The target was protein TraK from Halomonadaceae.

Target sequence: MNYSELIEGLKREDEEKAKTYGRYAFLKFRDEIKEALDNGYSAIAIWEHLSESGDMPVKYNQFTVYIRKFITKKL

Starting nanobody, numbered sequentially along the chain: QVQLQESGGGTVQPGGSLKLSCSAAPESSVRIYSMGWFRQAPGQEREFVAGISRVLRIAYYADSVKGRFTISRDNAMNAVYLQMNSVKAEDTAVYYCAANTEPRSVRRESSYAYWGQGTQVTVSS

Backbone model:
Amino acid sequence: MNYSELIEGLKREDEEKAKTYGRYAFLKFRDEIKEALDNGYSAIAIWEHLSESGDMPVKYNQFTVYIRKFITKKL
Amino acid sequence: QVQLQESGGGTVQPGGSLKLSCSAAPESSVRIYSMGWFRQAPGQEREFVAGISRVLRIAYYADSVKGRFTISRDNAMNAVYLQMNSVKAEDTAVYYCAANTEPRSVRRESSYAYWGQGTQVTVSS
Repeated sequence: MNYSELIEGLKREDEEKAKTYGRYAFLKFRDEIKEALDNGYSAIAIWEHLSESGDMPVKYNQFTVYIRKFITKKL
Repeated sequence: QVQLQESGGGTVQPGGSLKLSCSAAPESSVRIYSMGWFRQAPGQEREFVAGISRVLRIAYYADSVKGRFTISRDNAMNAVYLQMNSVKAEDTAVYYCAANTEPRSVRRESSYAYWGQGTQVTVSS
């Protein structure tokens, strides 16, 4: 195994941990996010508030992916 | 744990105003996410009145009180207030303060684990 492959594997593992943490943070707030969306608040405004508070460590594009996955899809 | 204490209840004439206060005393390391007001008239189910999210800073209102009631929050004091204006006879109820320690729906009664004892508001001529 060469060192480039090892370094790439460690980077991929770190990315997967960050995705897991980001998904957990989203699901923690899922009900409150859905309620805000249902009451006419924009996804960007919700994301900005949660990011300012340190409660949503994900980029906006990923946040919108989570909305589609966990809120607008049938459960 | 969170202890809640309501105050400010009383009798008010139709069209008048009244302000309710609720103080929360959480144990150390406990974070309050939402606080809200519910009310229950005799023979009725307890219903949502107004609530406010700590993190999103969003205030929600039941349709029956929009434009007449205003909820506000003092995070430093862990307090929530309900300004009741243009009150009507149907606003007569026991008003309960509620809080949760998880970021759940603000409107839903089941989101709230902690409740005050209630304060009576009576709207009469």

All structures and binding effects described here came from computation rather than experiment.

The mutant with leucine in place of the binder's Tyr33 and tyrosine in place of its Leu56 showed greatly reduced predicted binding. In the starting design, Tyr33 of CDR1 hydrogen-bonded to target Lys28 and lay against target Phe29, while Leu56 of CDR2 rested on target Glu32 and Leu50. The mutant could not be placed reliably on the target. Leucine lacks tyrosine's hydroxyl, and a ring at position 56 may have been too bulky, but the two effects could not be separated. The starting design remained the incumbent, the best design so far and the parent of the next mutant.

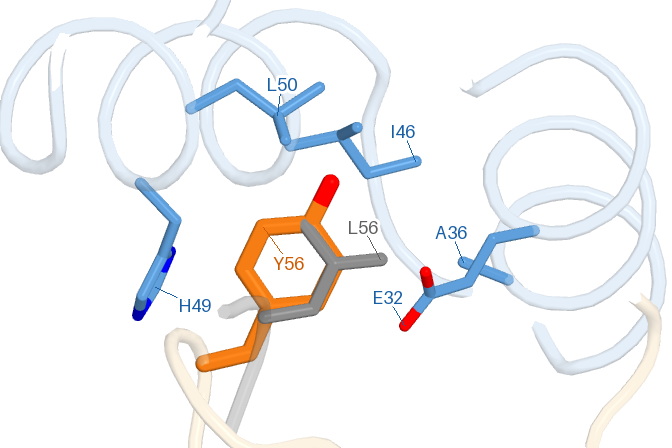
Tyrosine (orange) in place of binder Leu56 (gray), overlaid on the earlier design's pose, with target Glu32, Ala36, Ile46, His49 and Leu50 in blue. Dashes in these pictures mark polar contacts in a single prediction; the text follows the consensus of the predictions, so the two can differ.

For isoleucine in place of binder Val55, the model reported severely impaired binding. This CDR2 valine had nestled against target Phe29 and Leu50, and with isoleucine no dependable binding arrangement emerged. Both side chains are hydrophobic and branched, and they differ by just one carbon, which suggested that the site had little room to spare. Valine was kept.

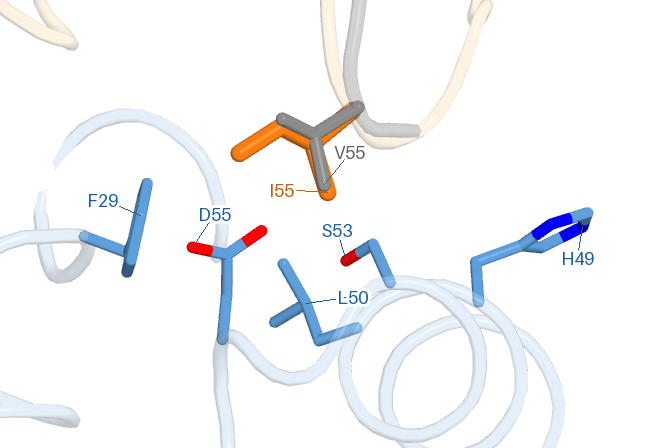
Isoleucine in place of binder Val55, with target Phe29, His49, Leu50, Ser53 and Asp55.

Against the incumbent, the mutant with phenylalanine in place of binder Pro103 and arginine in place of Ser105 was predicted to lose by a wide margin. Both positions lie in CDR3, where Pro103 had touched target Lys28 and Phe29 and Ser105 had hydrogen-bonded to target Glu35. The modelled complex was too uncertain to show new contacts. The larger side chains may have crowded the target helix, or the loop may have needed proline's rigidity. Neither substitution was retained.

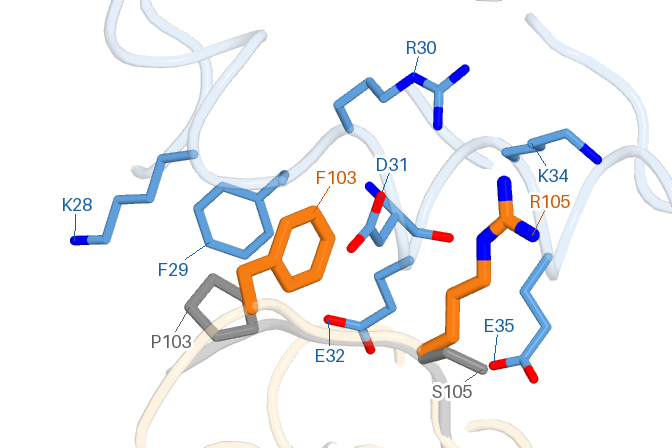
Phenylalanine and arginine in place of binder Pro103 and Ser105, overlaid on the earlier pose beside target residues including Lys28, Phe29 and Glu35.

Binding computed for lysine in place of binder Arg57 was essentially unaltered. Neither side chain made a lasting contact with the target from this CDR2 position, and the exchange preserved the positive charge. Nearby, binder Leu56 gained a contact with target Ile46, while binder Ser53 lost its hydrogen bond to target Glu32. With no clear advantage to lysine, the incumbent stood.

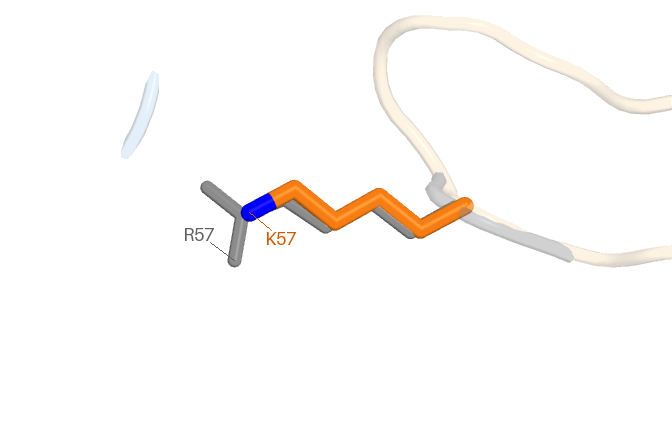
Lysine in place of binder Arg57, with no target residue near enough to be drawn.

For predicted binding, serine in place of binder Arg107 was beneficial. The CDR3 arginine had leaned on target Glu35, formed a backbone hydrogen bond with it, and hydrogen-bonded to target Asn39. Serine kept the backbone bond and traded the other contacts for a side-chain hydrogen bond to Glu35. Elsewhere, binder Val55 reached target Asp55 and binder Leu56 reached target Ile46, while the binder's Ser53 and Ser105 lost their hydrogen bonds to target Glu32 and Glu35, respectively. Arginine might seem the natural partner for a glutamate, but a short hydroxyl donor apparently suited this geometry better. The mutant became the incumbent.

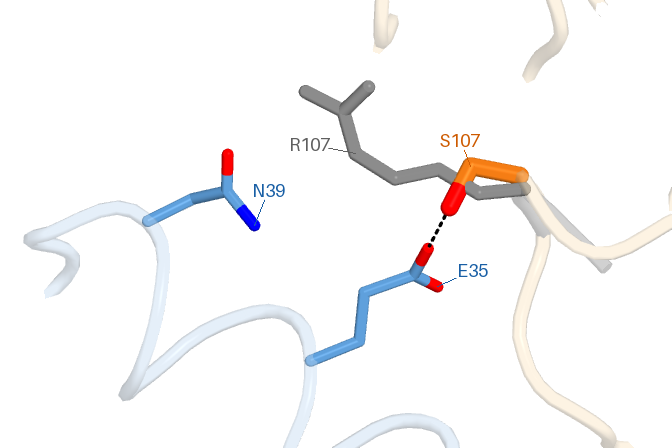
Serine in place of binder Arg107, with target Glu35 and Asn39.

With serine in place of binder Val55 and threonine in place of Tyr60, the predicted change in binding was a large decrease. Ser55 kept valine's contacts with target Phe29 and Asp55 and added a hydrogen bond to the latter, but no longer reached target Leu50. Tyr60, also in CDR2, had lain across target Glu35 and Asn39 and hydrogen-bonded to the backbone of target Ala36, whereas threonine only grazed Asn39. Binder Ser53 regained its bond to target Glu32. The added polar contacts evidently did not repay the losses, though neither substitution could be blamed alone. Both were dropped.

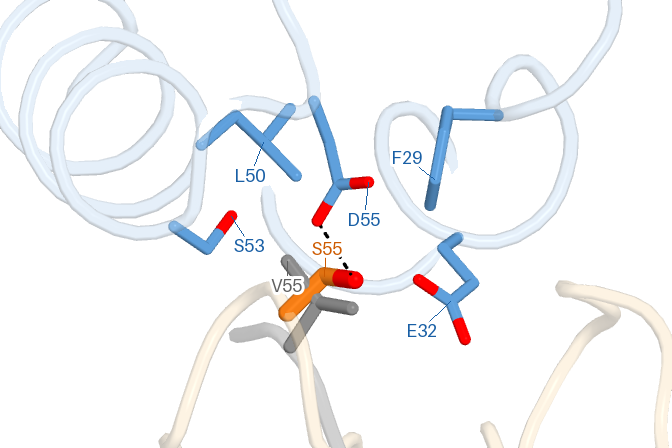
Serine in place of binder Val55, with target Phe29, Glu32, Leu50, Ser53 and Asp55.

The mutant with valine in place of binder Tyr60 showed much lower modelled binding. Valine still touched target Glu35 and Asn39, but it had no hydroxyl to offer the backbone of target Ala36. The binder's Ser53 and Ser105 recovered their hydrogen bonds, while its Tyr33 lost the bond to target Lys28 and its Pro103 lost a contact with target Glu32. Merely touching the same neighbours seemed a poor substitute for tyrosine's reach and hydrogen bond. The incumbent was unchanged.

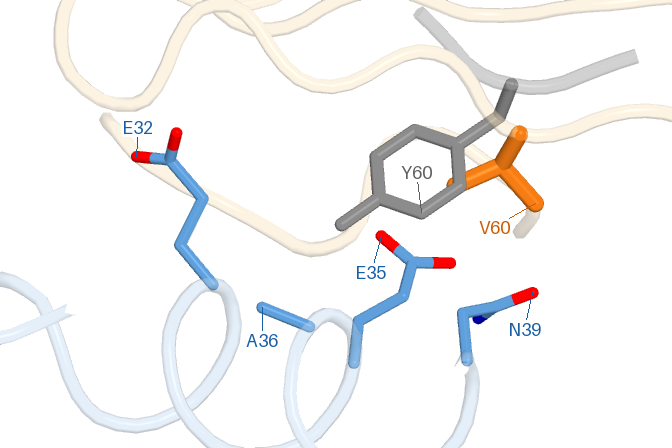
Valine in place of binder Tyr60, with target Glu32, Glu35, Ala36 and Asn39.

The model returned sharply impaired binding for alanine in place of binder Tyr60. It found no convincing way to seat this mutant on the target. Alanine trims a side chain to a methyl group, so it probably removed both the ring's contact with target Glu35 and Asn39 and the hydrogen bond to target Ala36. Tyrosine stayed.

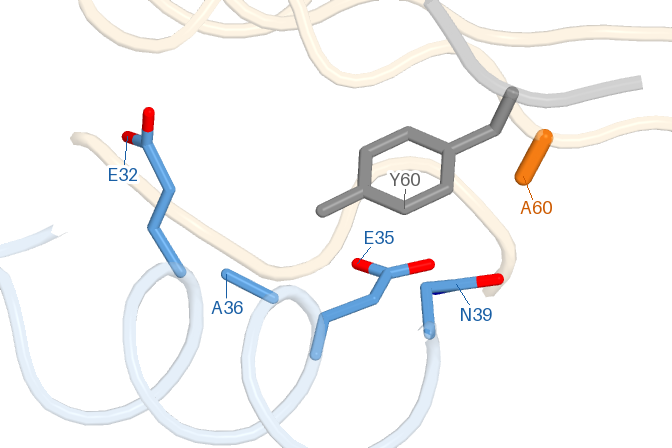
Alanine in place of binder Tyr60, beside target Glu32, Glu35, Ala36 and Asn39.

Against the incumbent, serine in place of binder Arg108 was a predicted win on binding. Neither residue held a steady contact with the target from this CDR3 position, so direct contacts did not explain the gain. Elsewhere, the binder's Ser34 and Ser53 gained hydrogen bonds to target Glu32 and its Arg57 formed a salt bridge with target Glu52, while its Val55 lost contact with target Leu50 and Asp55. Removing a long, charged side chain may have let the binder settle differently. The new incumbent carried both Ser107 and Ser108.

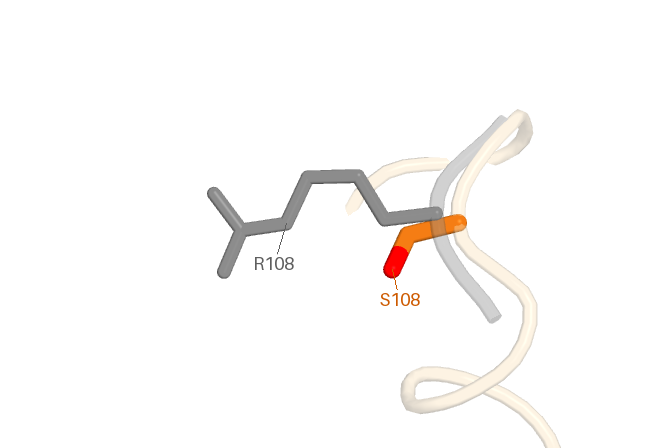
Serine in place of binder Arg108, with no target residue close enough to be shown.

Tighter binding was computed for histidine in place of binder Arg57 together with threonine in place of Ser105. Position 57 gave up its salt bridge with target Glu52, and the histidine lay against target His49 instead. Ser105 had only brushed target Asp31 and Glu35, whereas threonine, with its extra methyl group, sat against Glu35. Binder Ser34 lost its bond to target Glu32. Closer packing at either site might have outweighed the lost polar contacts, but the credit could not be divided. Both substitutions joined the incumbent.

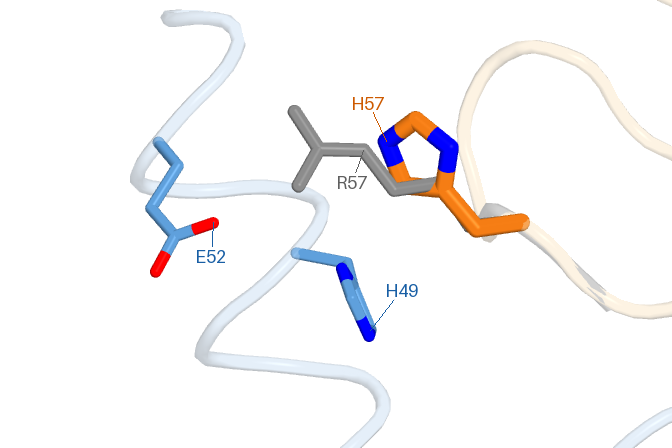
Histidine in place of binder Arg57, with target His49 and Glu52.

For modelled binding, putting arginine back in place of binder Ser107 was very harmful. Arginine kept the backbone bond to target Glu35, leaned on that residue and again hydrogen-bonded to target Asn39, but serine's side-chain bond to Glu35 was gone. Binder Tyr33 also lost its hold on target Lys28, and binder Pro103 parted from target Glu32. New contacts from binder Val55 to target Leu50 and from binder Thr105 to target Asp31 did not compensate. This reversal supported the preference for a small hydrogen-bond donor in a different sequence background, and Ser107 was kept.

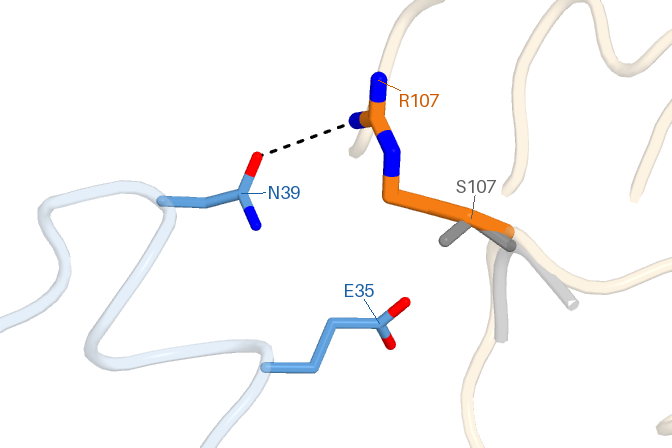
Arginine in place of binder Ser107, with target Glu35 and Asn39.

With tyrosine in place of binder Val106, the computed change in binding was a steep decrease. This CDR3 valine had hydrogen-bonded to target Glu35 through its backbone, and the mutant yielded no trustworthy complex. A backbone contact can still depend on its side chain, since a bulky ring may clash or bend the loop out of position. That was a plausible cause here, and the incumbent kept valine.

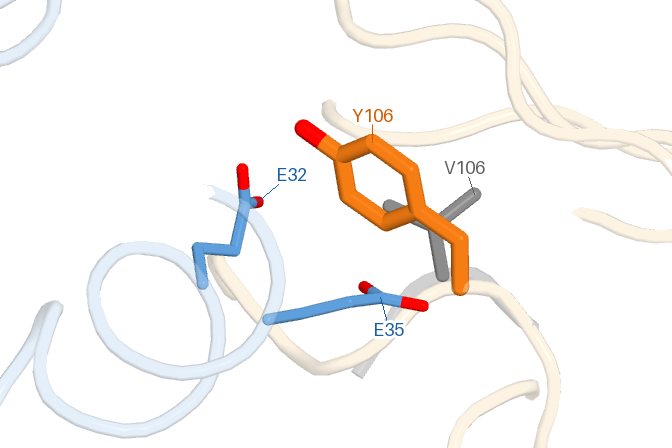
Tyrosine in place of binder Val106, overlaid on the earlier pose, with target Glu32 and Glu35.

The mutant with isoleucine in place of binder Val55, now built on the updated incumbent, showed far weaker predicted binding. Valine had rested on target Phe29, whereas isoleucine met target Glu32, His49 and Leu50 instead. Binder Tyr33 no longer lay against target Lys28, nor binder His57 against target His49. As with the earlier isoleucine mutant, the extra carbon seemed to disturb a close fit, even though the side chain found other partners. The substitution was discarded.

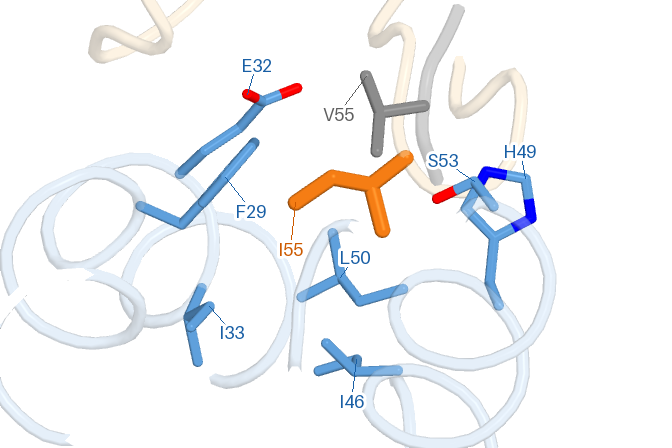
Isoleucine in place of binder Val55, among target residues including Phe29, Glu32, His49 and Leu50.

For lysine in place of binder Pro103, the model indicated strongly impaired binding. Proline had fitted against target Lys28, Phe29 and Glu32, and the mutant's position on the target was left uncertain. Lysine could have been repelled by target Lys28. An explanation that also suited the earlier double mutant containing phenylalanine was that this site needed a compact residue that stiffened the loop. Proline was retained.

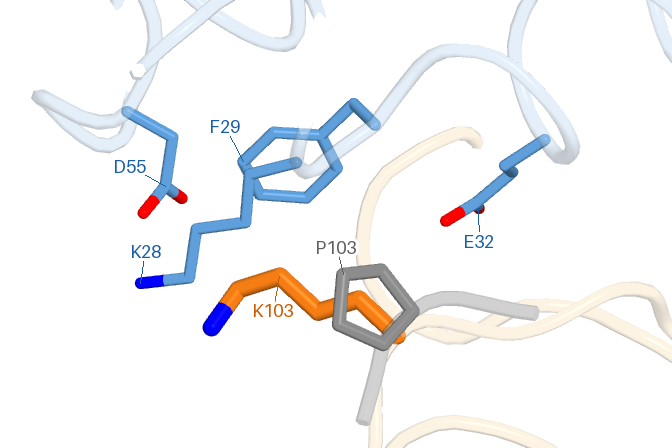
Lysine in place of binder Pro103, with target Lys28, Phe29, Glu32 and Asp55.

Against the incumbent, glycine in place of binder Leu56 was expected to lose heavily on binding. Leucine had covered target Glu32 and the hydrophobic pair Ile46 and Leu50, and without it no reliable complex was found. Glycine has no side chain to bury and makes a backbone more flexible, so it probably left this patch uncovered and loosened CDR2. The incumbent held.

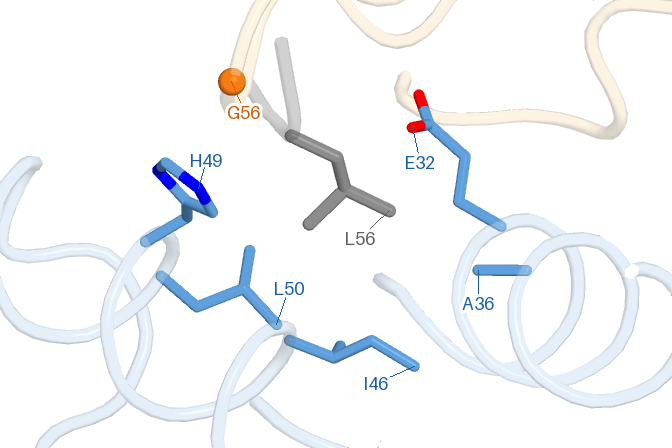
Glycine in place of binder Leu56, overlaid on the earlier pose, with target Glu32, Ala36, Ile46, His49 and Leu50.

Much weaker binding was computed for asparagine in place of binder Tyr60. In this incumbent, tyrosine spanned target Glu35, Ala36 and Asn39 and still hydrogen-bonded to the Ala36 backbone. The mutant had no well-defined placement. Asparagine can form hydrogen bonds, but it was probably too short to reach the same partner and too small to cover the same surface. It was not carried forward.

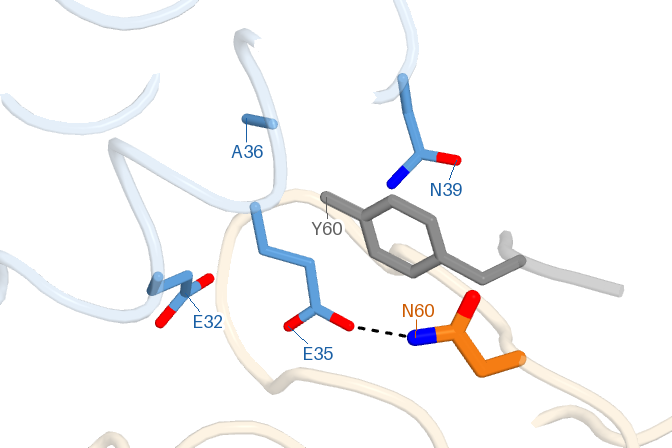
Asparagine in place of binder Tyr60, with target Glu32, Glu35, Ala36 and Asn39.

For predicted binding, histidine in place of binder Tyr60 was highly detrimental. The model could not position the mutant with any certainty, so nothing could be seen to replace tyrosine's contacts with target Glu35, Ala36 and Asn39. Histidine is both aromatic and polar, yet it is shorter than tyrosine, as was every other replacement tried here. The site appeared to need the full reach of the ring and its hydroxyl, and Tyr60 remained.

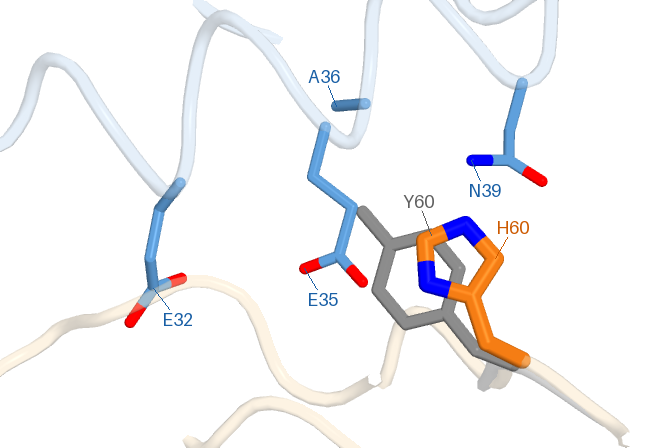
Histidine in place of binder Tyr60, overlaid on the earlier pose, with target Glu32, Glu35, Ala36 and Asn39.

The best design overall carried histidine in place of Arg57, threonine in place of Ser105, and serine in place of both Arg107 and Arg108. Its predicted binding was far better than that of the starting nanobody, and its interface was modelled with confidence.

Final sequence: QVQLQESGGGTVQPGGSLKLSCSAAPESSVRIYSMGWFRQAPGQEREFVAGISRVLHIAYYADSVKGRFTISRDNAMNAVYLQMNSVKAEDTAVYYCAANTEPRTVSSESSYAYWGQGTQVTVSS

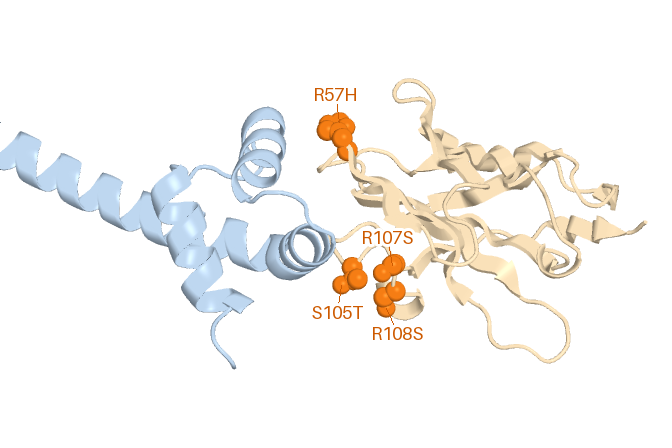
The whole final complex, with the target in pale blue, the binder in pale orange and the side chains that differ from the start as orange spheres.

The predictions favored a binder whose CDR2 closely matched the target's helices in shape. That meant a small hydrophobic valine at 55 against target Phe29, a leucine at 56 over target Glu32, Ile46 and Leu50, and a tyrosine at 60 long enough to cover target Glu35 and Asn39 and bond to the Ala36 backbone. In CDR3, they favored a compact proline at 103 against target Lys28, Phe29 and Glu32, with valine at 106 and serine at 107 supplying hydrogen bonds to target Glu35. Serine was also preferred to arginine at 108, which made no steady contact.

Binder His57 against target His49 and binder Thr105 against target Glu35 were favored as a pair. Other contacts were never tested in isolation: binder Arg31 formed a salt bridge with target Asp55, binder Tyr33 engaged target Lys28 and Phe29, binder Ser53 hydrogen-bonded to target Glu32, and binder Ile58 rested on target Tyr41.

The predictions argued against shortening the binder's Tyr60, stripping the side chain from its Leu56, or enlarging its Val55, Pro103 or Val106. Despite the acidic target surface, they also disfavored arginine at binder positions 107 and 108, where small, neutral, polar side chains did better.